Scientist: The target is holo-[acyl-carrier-protein] synthase from Actinomycetota, the enzyme that attaches the phosphopantetheine arm to acyl carrier protein. The sequence here may be only one domain of it.
Target sequence: MQVVTGIDVVEVERFRTVLLRTPTLAERVFTEAERDSAKGRPAQLAGRFAVKEAALKALGVGIGAVPLRELEVVSDPSGAPRLELGPGARALADRRGWSSVSCSISHERSVAVAVVVALVV
The starting binder is a nanobody.
Starting design: QVKLQESGGGLVQPGGSLRLSCASSVPNLAFYALGWYRQAPGKQRELVAGISIIFRTAYADSVKGRFTISRDDAKNTVFLQMNSLTTEDTAVYYCNAKDVTERPVGEYWGQGTQVTVSS

Predicted structure:
Amino acid sequence: MQVVTGIDVVEVERFRTVLLRTPTLAERVFTEAERDSAKGRPAQLAGRFAVKEAALKALGVGIGAVPLRELEVVSDPSGAPRLELGPGARALADRRGWSSVSCSISHERSVAVAVVVALVV
Amino acid sequence: QVKLQESGGGLVQPGGSLRLSCASSVPNLAFYALGWYRQAPGKQRELVAGISIIFRTAYADSVKGRFTISRDDAKNTVFLQMNSLTTEDTAVYYCNAKDVTERPVGEYWGQGTQVTVSS
């Protein structure tokens, strides 16, 4: 049994600026559920984006291996973030031997940080 | 169909500078991760610099501090500023664009522009 990890840091103001310049980008990157739960707040969306990037690192793949919407961040009943994988992402994770995955997000004024940890059997 | 066209290559002396541009025909470059690659004769193509959809940049160790990638999404253009050039920088430089929001991810290359650093 092995553990794989990915970590990513997103500057919130840079992320907010990108979304303002390209209003439709959020629809291309985030699911409706992700956008609804974030209520359009840039810091919340930045945290979810950081999870997606951390997930790609944990999978050991580069940008473009799976669509970003397939790396969905949902909230569990406690409010903690959970990573849900769409079909292509699930297939890749299965090929990598992932048996479970967890994530965490933290914010400090100007940045969002995310970690993804997966157990590999 | 996405078309990428590089410009700005040429002959330059060691220590000199060049600025490469890559014009795109896509309706919205903002959905693309962008990069510059290079290939010297007899070598494999290698990543030089990349810039993500959130403007995060990455550089090959050999060019850090000398090269700067940037993007102007309103003009559908990506740039590579190359300073302090050496003969080891001689190569054909290629623009690359990946639509990271689609399934399957679309990947596109330019035709390349020659950069020659010589005394």
What does the binding site look like?

Colleague: It is mostly helical, with a loop along one edge. Target residues F15, V18, L25, V29, F49 and L68 give it a greasy character, R14, R28 and R69 add positive charge, and E53 and E70 add negative charge. The loop runs from G62 to P67. Numbering is sequential along each chain, not an antibody scheme.

Scientist: How does the starting nanobody sit on it, and where do the effects come from?

Colleague: In the model, CDR1 places A30 and F31 by the target's T22, L25 and R28. CDR2 lays I53, I54 and F55 over V10, F15, V18 and F49. CDR3 supplies D99, T101 and E102 to R28, and R103 to E70. Structures and effects alike are computed, not measured: each effect comes from comparing a structure prediction model's interface scores for a mutant and its parent.

Scientist: Start with CDR1. What about F31D?

Colleague: In the parent, F31 lies against the target's T22, L25 and R28. The mutant is predicted to impair binding severely. The model does not place D31 reliably, so its new contacts can't be described. A small, charged side chain is probably a poor substitute for a large aromatic one beside L25, even with R28 close by.

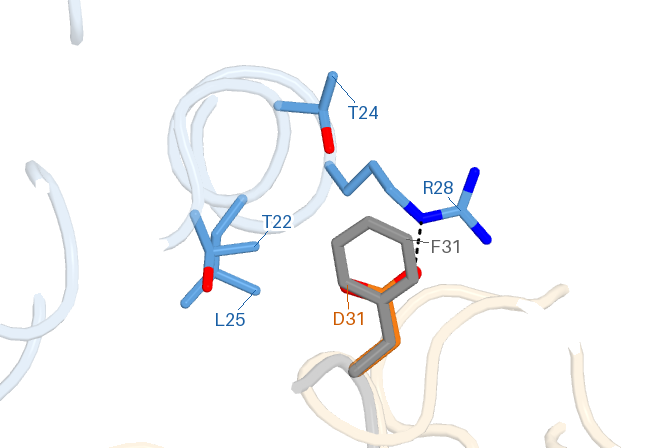
Close-up of F31D, with the old side chain in gray, the new one in orange, and target residues T22, T24, L25 and R28 in blue. Here and below, any dashes link polar atoms that lie close in one sampled model; a bond that most other predictions lack is treated as absent in the text.

Scientist: The parent stays as it was, then. Next is R103L, in CDR3.

Colleague: R103 touches the target's P67 and forms a salt bridge with E70. Swapping it for L is predicted to leave binding about the same, so the parent is kept. L103 still meets P67 and E70, but without the charge pair. Greasy contact may make up for the lost salt bridge.

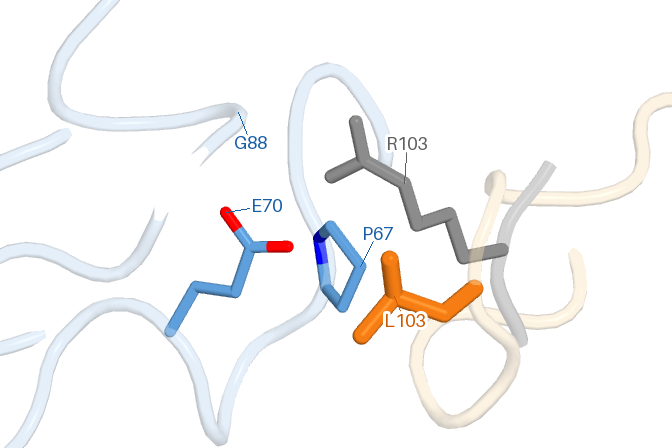
Close-up of R103L with target residues P67, E70 and G88.

Scientist: And T101S?

Colleague: T101 contacts the target's R28 and hydrogen-bonds to it. No real change in binding is predicted, and the parent stands. S101 keeps both interactions, and the binder's A33 now reaches I63. The likely reason is that S retains the hydroxyl group.

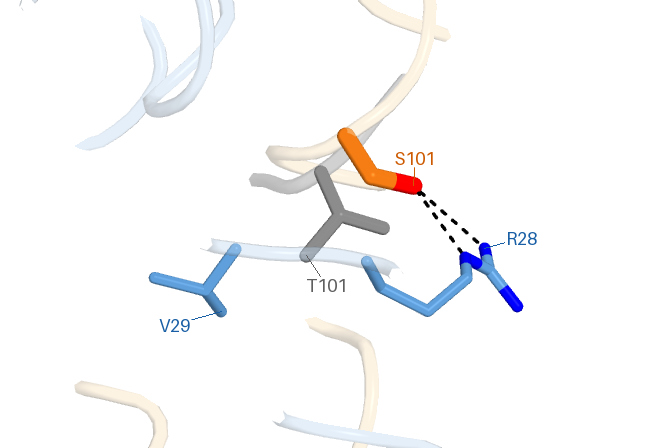
Close-up of T101S with target residues R28 and V29.

Scientist: V100W puts a much larger side chain in the middle of CDR3. What does V100 do there?

Colleague: It nestles against the target's I63 and L68. The W mutant is predicted to impair binding by a wide margin, and the parent stays. W100 has no dependable placement in the model. My inference is simply size: W is probably too bulky for the space V occupies.

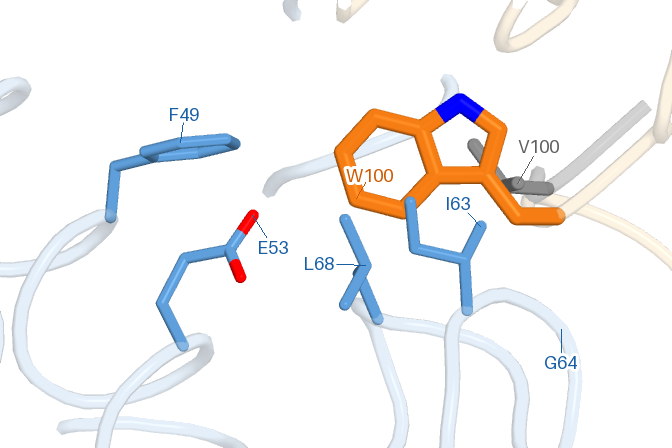
Close-up of V100W with target residues F49, E53, I63, G64 and L68.

Scientist: Back to position 103, this time with R103I.

Colleague: The parent still has R103, with its P67 contact and E70 salt bridge. This edit is predicted to improve binding greatly, so I103 is carried forward in a new parent. I103 touches P67 and E70, just as L103 does, so the contacts don't explain why I fares so much better than L. Elsewhere, the binder's K98 gains contact with G64, while V100 loses I63.

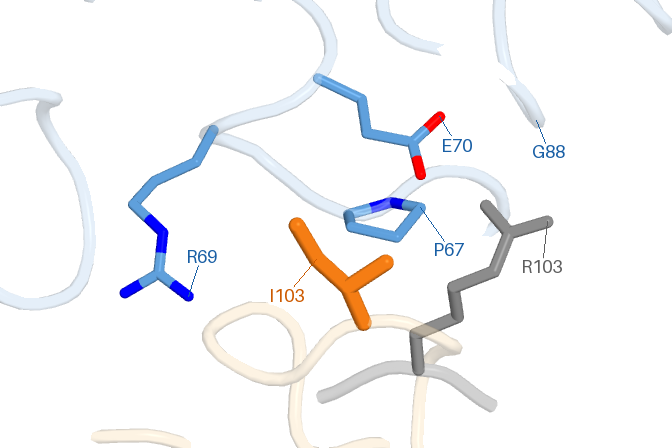
Close-up of R103I with target residues P67, R69, E70 and G88.

Scientist: Now four edits at once: F31Y/G50A/T101M/I103V.

Colleague: In the new parent, F31 keeps its contacts with T22, L25 and R28, and G50 only grazes I63. T101 hydrogen-bonds to R28 through its side chain and to R69 through its backbone, and I103 meets P67 and E70. The combined mutant is predicted to impair binding badly, so none of it is kept. Y31 adds a hydrogen bond to the backbone of P23, A50 reaches I63, and V103 holds its contacts. M101 still touches R28 but loses both hydrogen bonds. M's nonpolar side chain may contribute to the loss, but the group can't single it out.

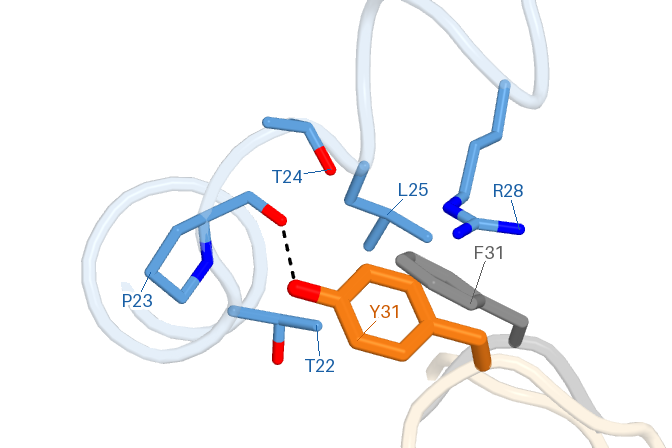
Close-up of F31Y with target residues T22, P23, T24, L25 and R28.

Scientist: Another group: G50T/I51V/V100T/I103G.

Colleague: In the parent, G50 and I51 are both at the fringe of I63. V100 touches G64 and L68 and shares a backbone hydrogen bond with L68, while I103 covers P67 and E70. Together these edits are predicted to impair binding, and the parent remains. T50 and V51 have no lasting contact. T100 shifts to I63 but keeps the backbone bond, and G103 has only a trace of contact with P67. Losing the side chain at 103 probably hurts, though the edits aren't tested separately.

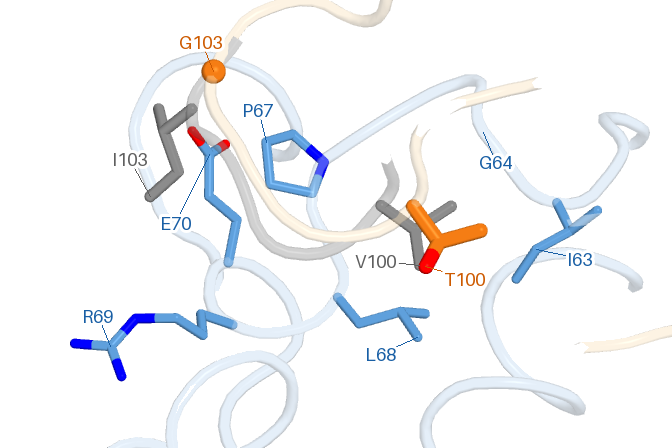
Close-up of V100T and I103G with target residues I63, G64, P67, L68, R69 and E70.

Scientist: What about K98L on its own?

Colleague: K98 rests against the target's G64. L is predicted to impair binding here, so K98 stays in the parent. L98 moves its contact to I63, and V100 reaches I63 as well. The edit removes a positive charge, but the contacts show no partner for that charge, so the cause stays unclear.

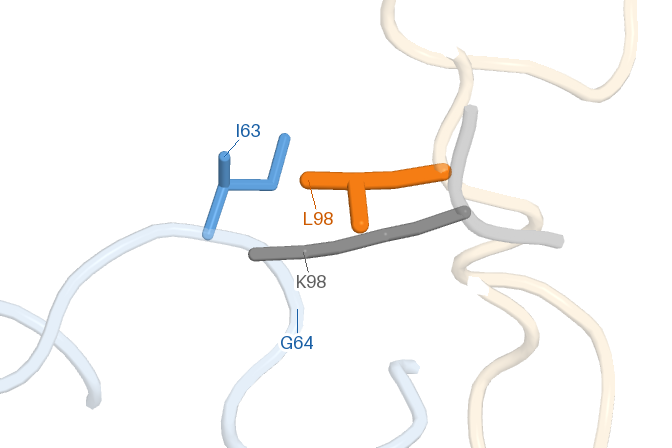
Close-up of K98L with target residues I63 and G64.

Scientist: A58E is in CDR2. Does A58 touch the target at all?

Colleague: Not in any steady way. The E mutant is predicted to improve binding, and E58 joins I103 in the parent. Its side chain hydrogen-bonds to the backbone of I63 and also touches that residue. Around it, the binder's S52 reaches I63, I53 reaches L25, and R56 forms a salt bridge with E53. A longer, polar side chain probably helps by reaching a loop that A58 can't.

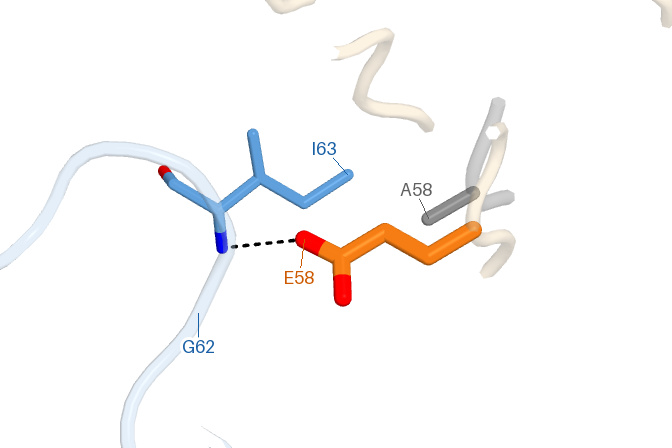
Close-up of A58E with target residues G62 and I63.

Scientist: G50L, then, now that E58 is in place?

Colleague: G50 makes only marginal contact with I63. L is predicted to impair binding, and the parent is unchanged. L50 finds no steady contact of its own, while S52 loses I63, I53 loses L25, and R56 loses its salt bridge with E53. The added bulk probably disturbs how CDR2 sits.

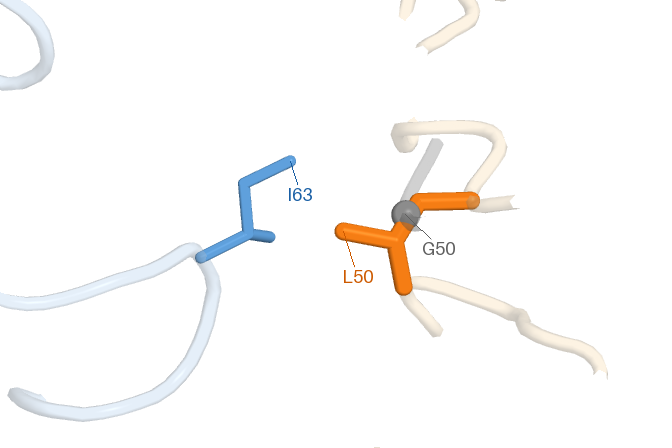
Close-up of G50L with target residue I63.

Scientist: I53L keeps the side chain greasy. What happens there?

Colleague: I53 lies on the target's L25 and F49. The swap is predicted to make little difference, so I53 remains. L53 has only light contact with V18, L25, V29 and L68, while the backbone of I54 gains a hydrogen bond to R14. Similar size and greasiness probably explain the tolerance.

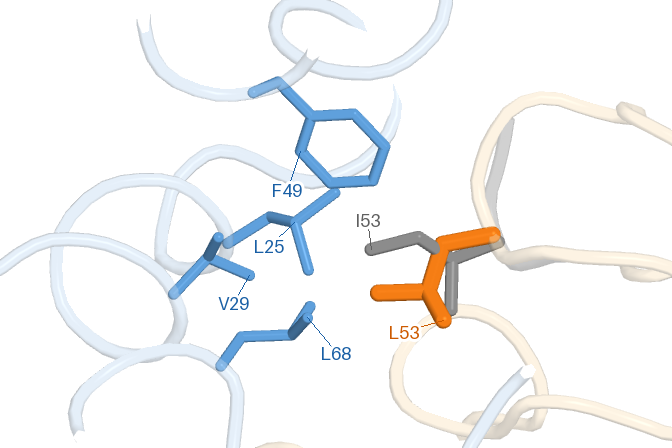
Close-up of I53L with target residues L25, V29, F49 and L68.

Scientist: And I51R, which brings in a charge?

Colleague: I51 sits at the margin of I63. Binding is predicted to hold steady, and the parent keeps I51. R51 is just as peripheral. Its neighbors rearrange: I53 swaps L25 for L68, and I54 swaps V10 for V18. With so little contact at 51, the side chain there probably matters little.

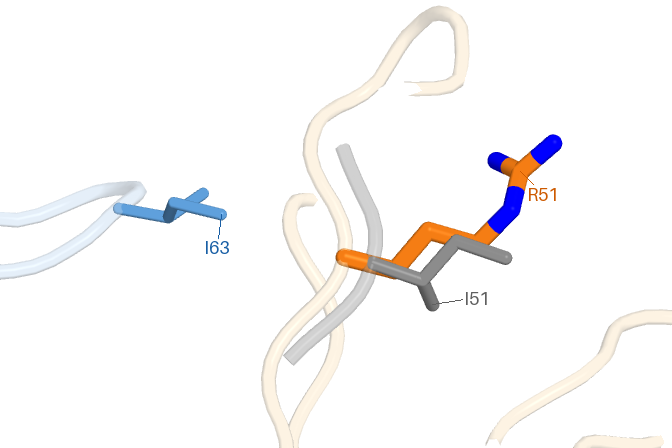
Close-up of I51R with target residue I63.

Scientist: Next is a group of four: F31P/E58I/V100I/T101S.

Colleague: F31 contacts T22, L25 and R28. E58 holds I63, partly through its hydrogen bond to that backbone. V100 touches G64 and L68, and T101 bonds to R28 and R69. This mutant is predicted to impair binding drastically, so the parent stands. P31 reaches only R28, I58 loses the hydrogen bond, I100 keeps only L68, and S101 loses its backbone bond to R69. The smaller, non-aromatic P31 is a plausible contributor, but the group doesn't isolate it.

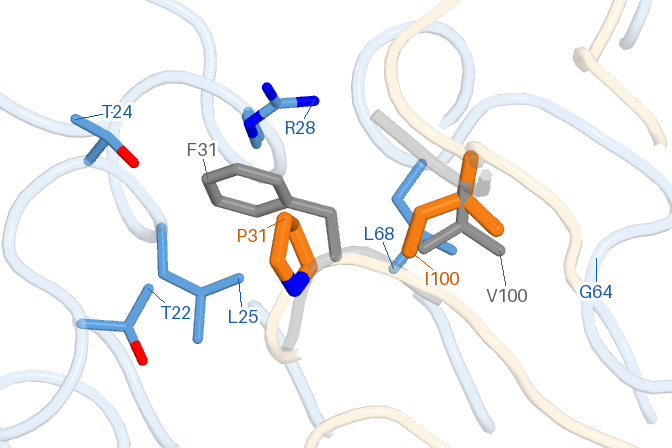
Close-up of V100I and F31P with target residues T22, T24, L25, R28, G64 and L68.

Scientist: D99E keeps the negative charge. What is D99's job?

Colleague: It forms a salt bridge with the target's R28. Even so, E is predicted to impair binding heavily, and D99 is retained. E99 still pairs with R28, but S52 loses I63 and I53 loses L25. The extra length probably shifts the nanobody, so charge alone isn't enough.

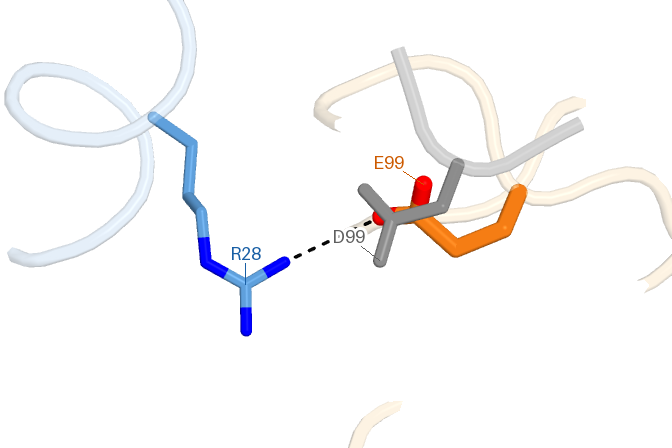
Close-up of D99E with target residue R28.

Scientist: A33L, back in CDR1?

Colleague: A33 is a small residue touching the target's I63. L is predicted to impair binding strongly, so the parent keeps A33. L33 still touches I63, but S52 loses that residue and I53 loses L25. Extra bulk probably pushes its neighbors out of place.

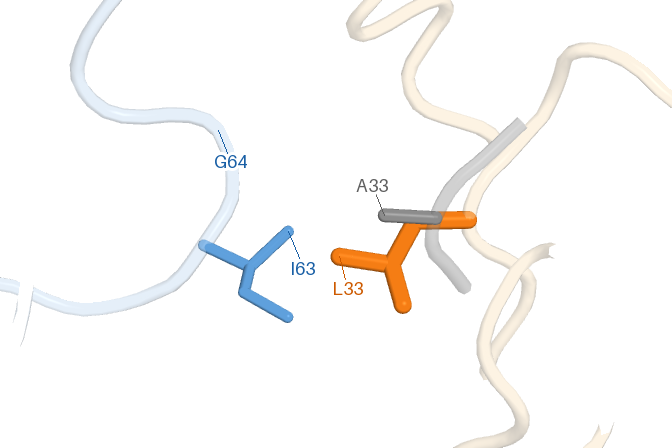
Close-up of A33L with target residues I63 and G64.

Scientist: K98R keeps the positive charge at 98. Does that matter?

Colleague: K98 contacts G64. R is predicted to leave binding essentially level, and the parent still carries K98. R98 stays on G64 and adds a side-chain hydrogen bond to the backbone of I63. Similar charge and length probably make the two interchangeable.

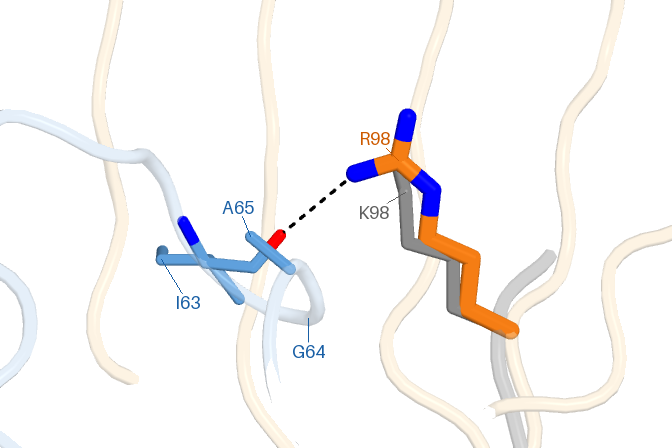
Close-up of K98R with target residues I63, G64 and A65.

Scientist: Now the same K98R, but within S52N/R56S/K98R/V105I.

Colleague: In the parent, S52 touches I63, and R56 forms salt bridges with D8 and E53 while crowding the like-charged K57. K98 meets G64, and V105 covers V66 and P67. The four edits together are predicted to improve binding, and all are carried forward. N52 adds F49 to its I63 contact, I105 keeps both of V105's partners, and S56 gives up the salt bridges for a faint touch on R14 and I63. K98R alone changes little, so the gain probably needs other edits from the group, but which ones is unresolved.

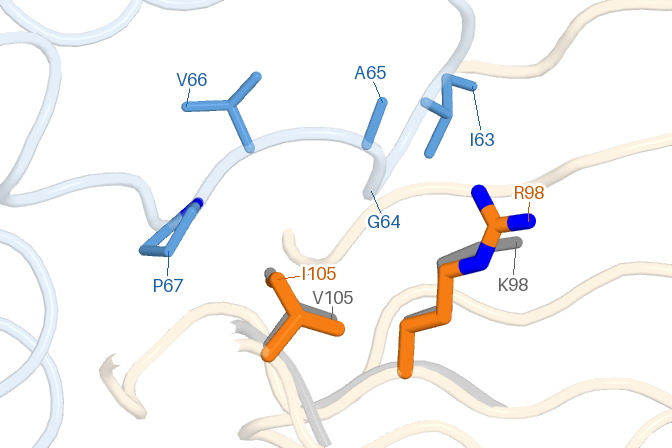
Close-up of V105I and K98R with target residues I63, G64, A65, V66 and P67.

Scientist: Which design is the overall best?

Colleague: This last mutant. It is predicted to bind far better than the starting design, and it carries S52N/R56S/A58E/K98R/R103I/V105I. Whether it really binds is unknown.
Final design: QVKLQESGGGLVQPGGSLRLSCASSVPNLAFYALGWYRQAPGKQRELVAGINIIFSTEYADSVKGRFTISRDDAKNTVFLQMNSLTTEDTAVYYCNARDVTEIPIGEYWGQGTQVTVSS

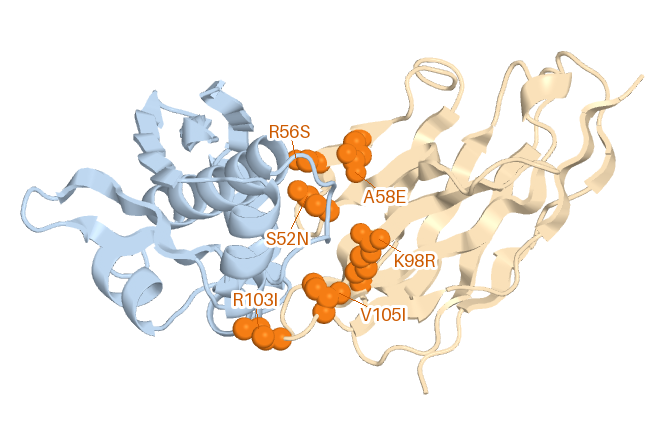
The whole final complex, with the target in pale blue, the binder in pale orange, and the side chains that differ from the start as orange spheres.

Scientist: So what does this target want from a binder?

Colleague: The predictions favor an aromatic F31 over T22 and L25, and a D99 of exactly that length for R28. At 101, a small hydroxyl residue suits R28, whether T or S. Position 103 favors I over R or L beside P67 and E70, and 58 favors E, which can reach the backbone of I63. At 98, K or R does better than L.

Scientist: And what should a designer avoid?

Colleague: Bulk where space looks tight: L at 33 or 50, or W at 100. Also avoid a negative charge at 31. Positions 51 and 53 are more forgiving, at least for the single edits tried. N52, S56 and I105 are favored only as part of a group, so their separate worth stays open, as does the blame for Y31, P31, M101 and I58, which appear only in groups that fare badly.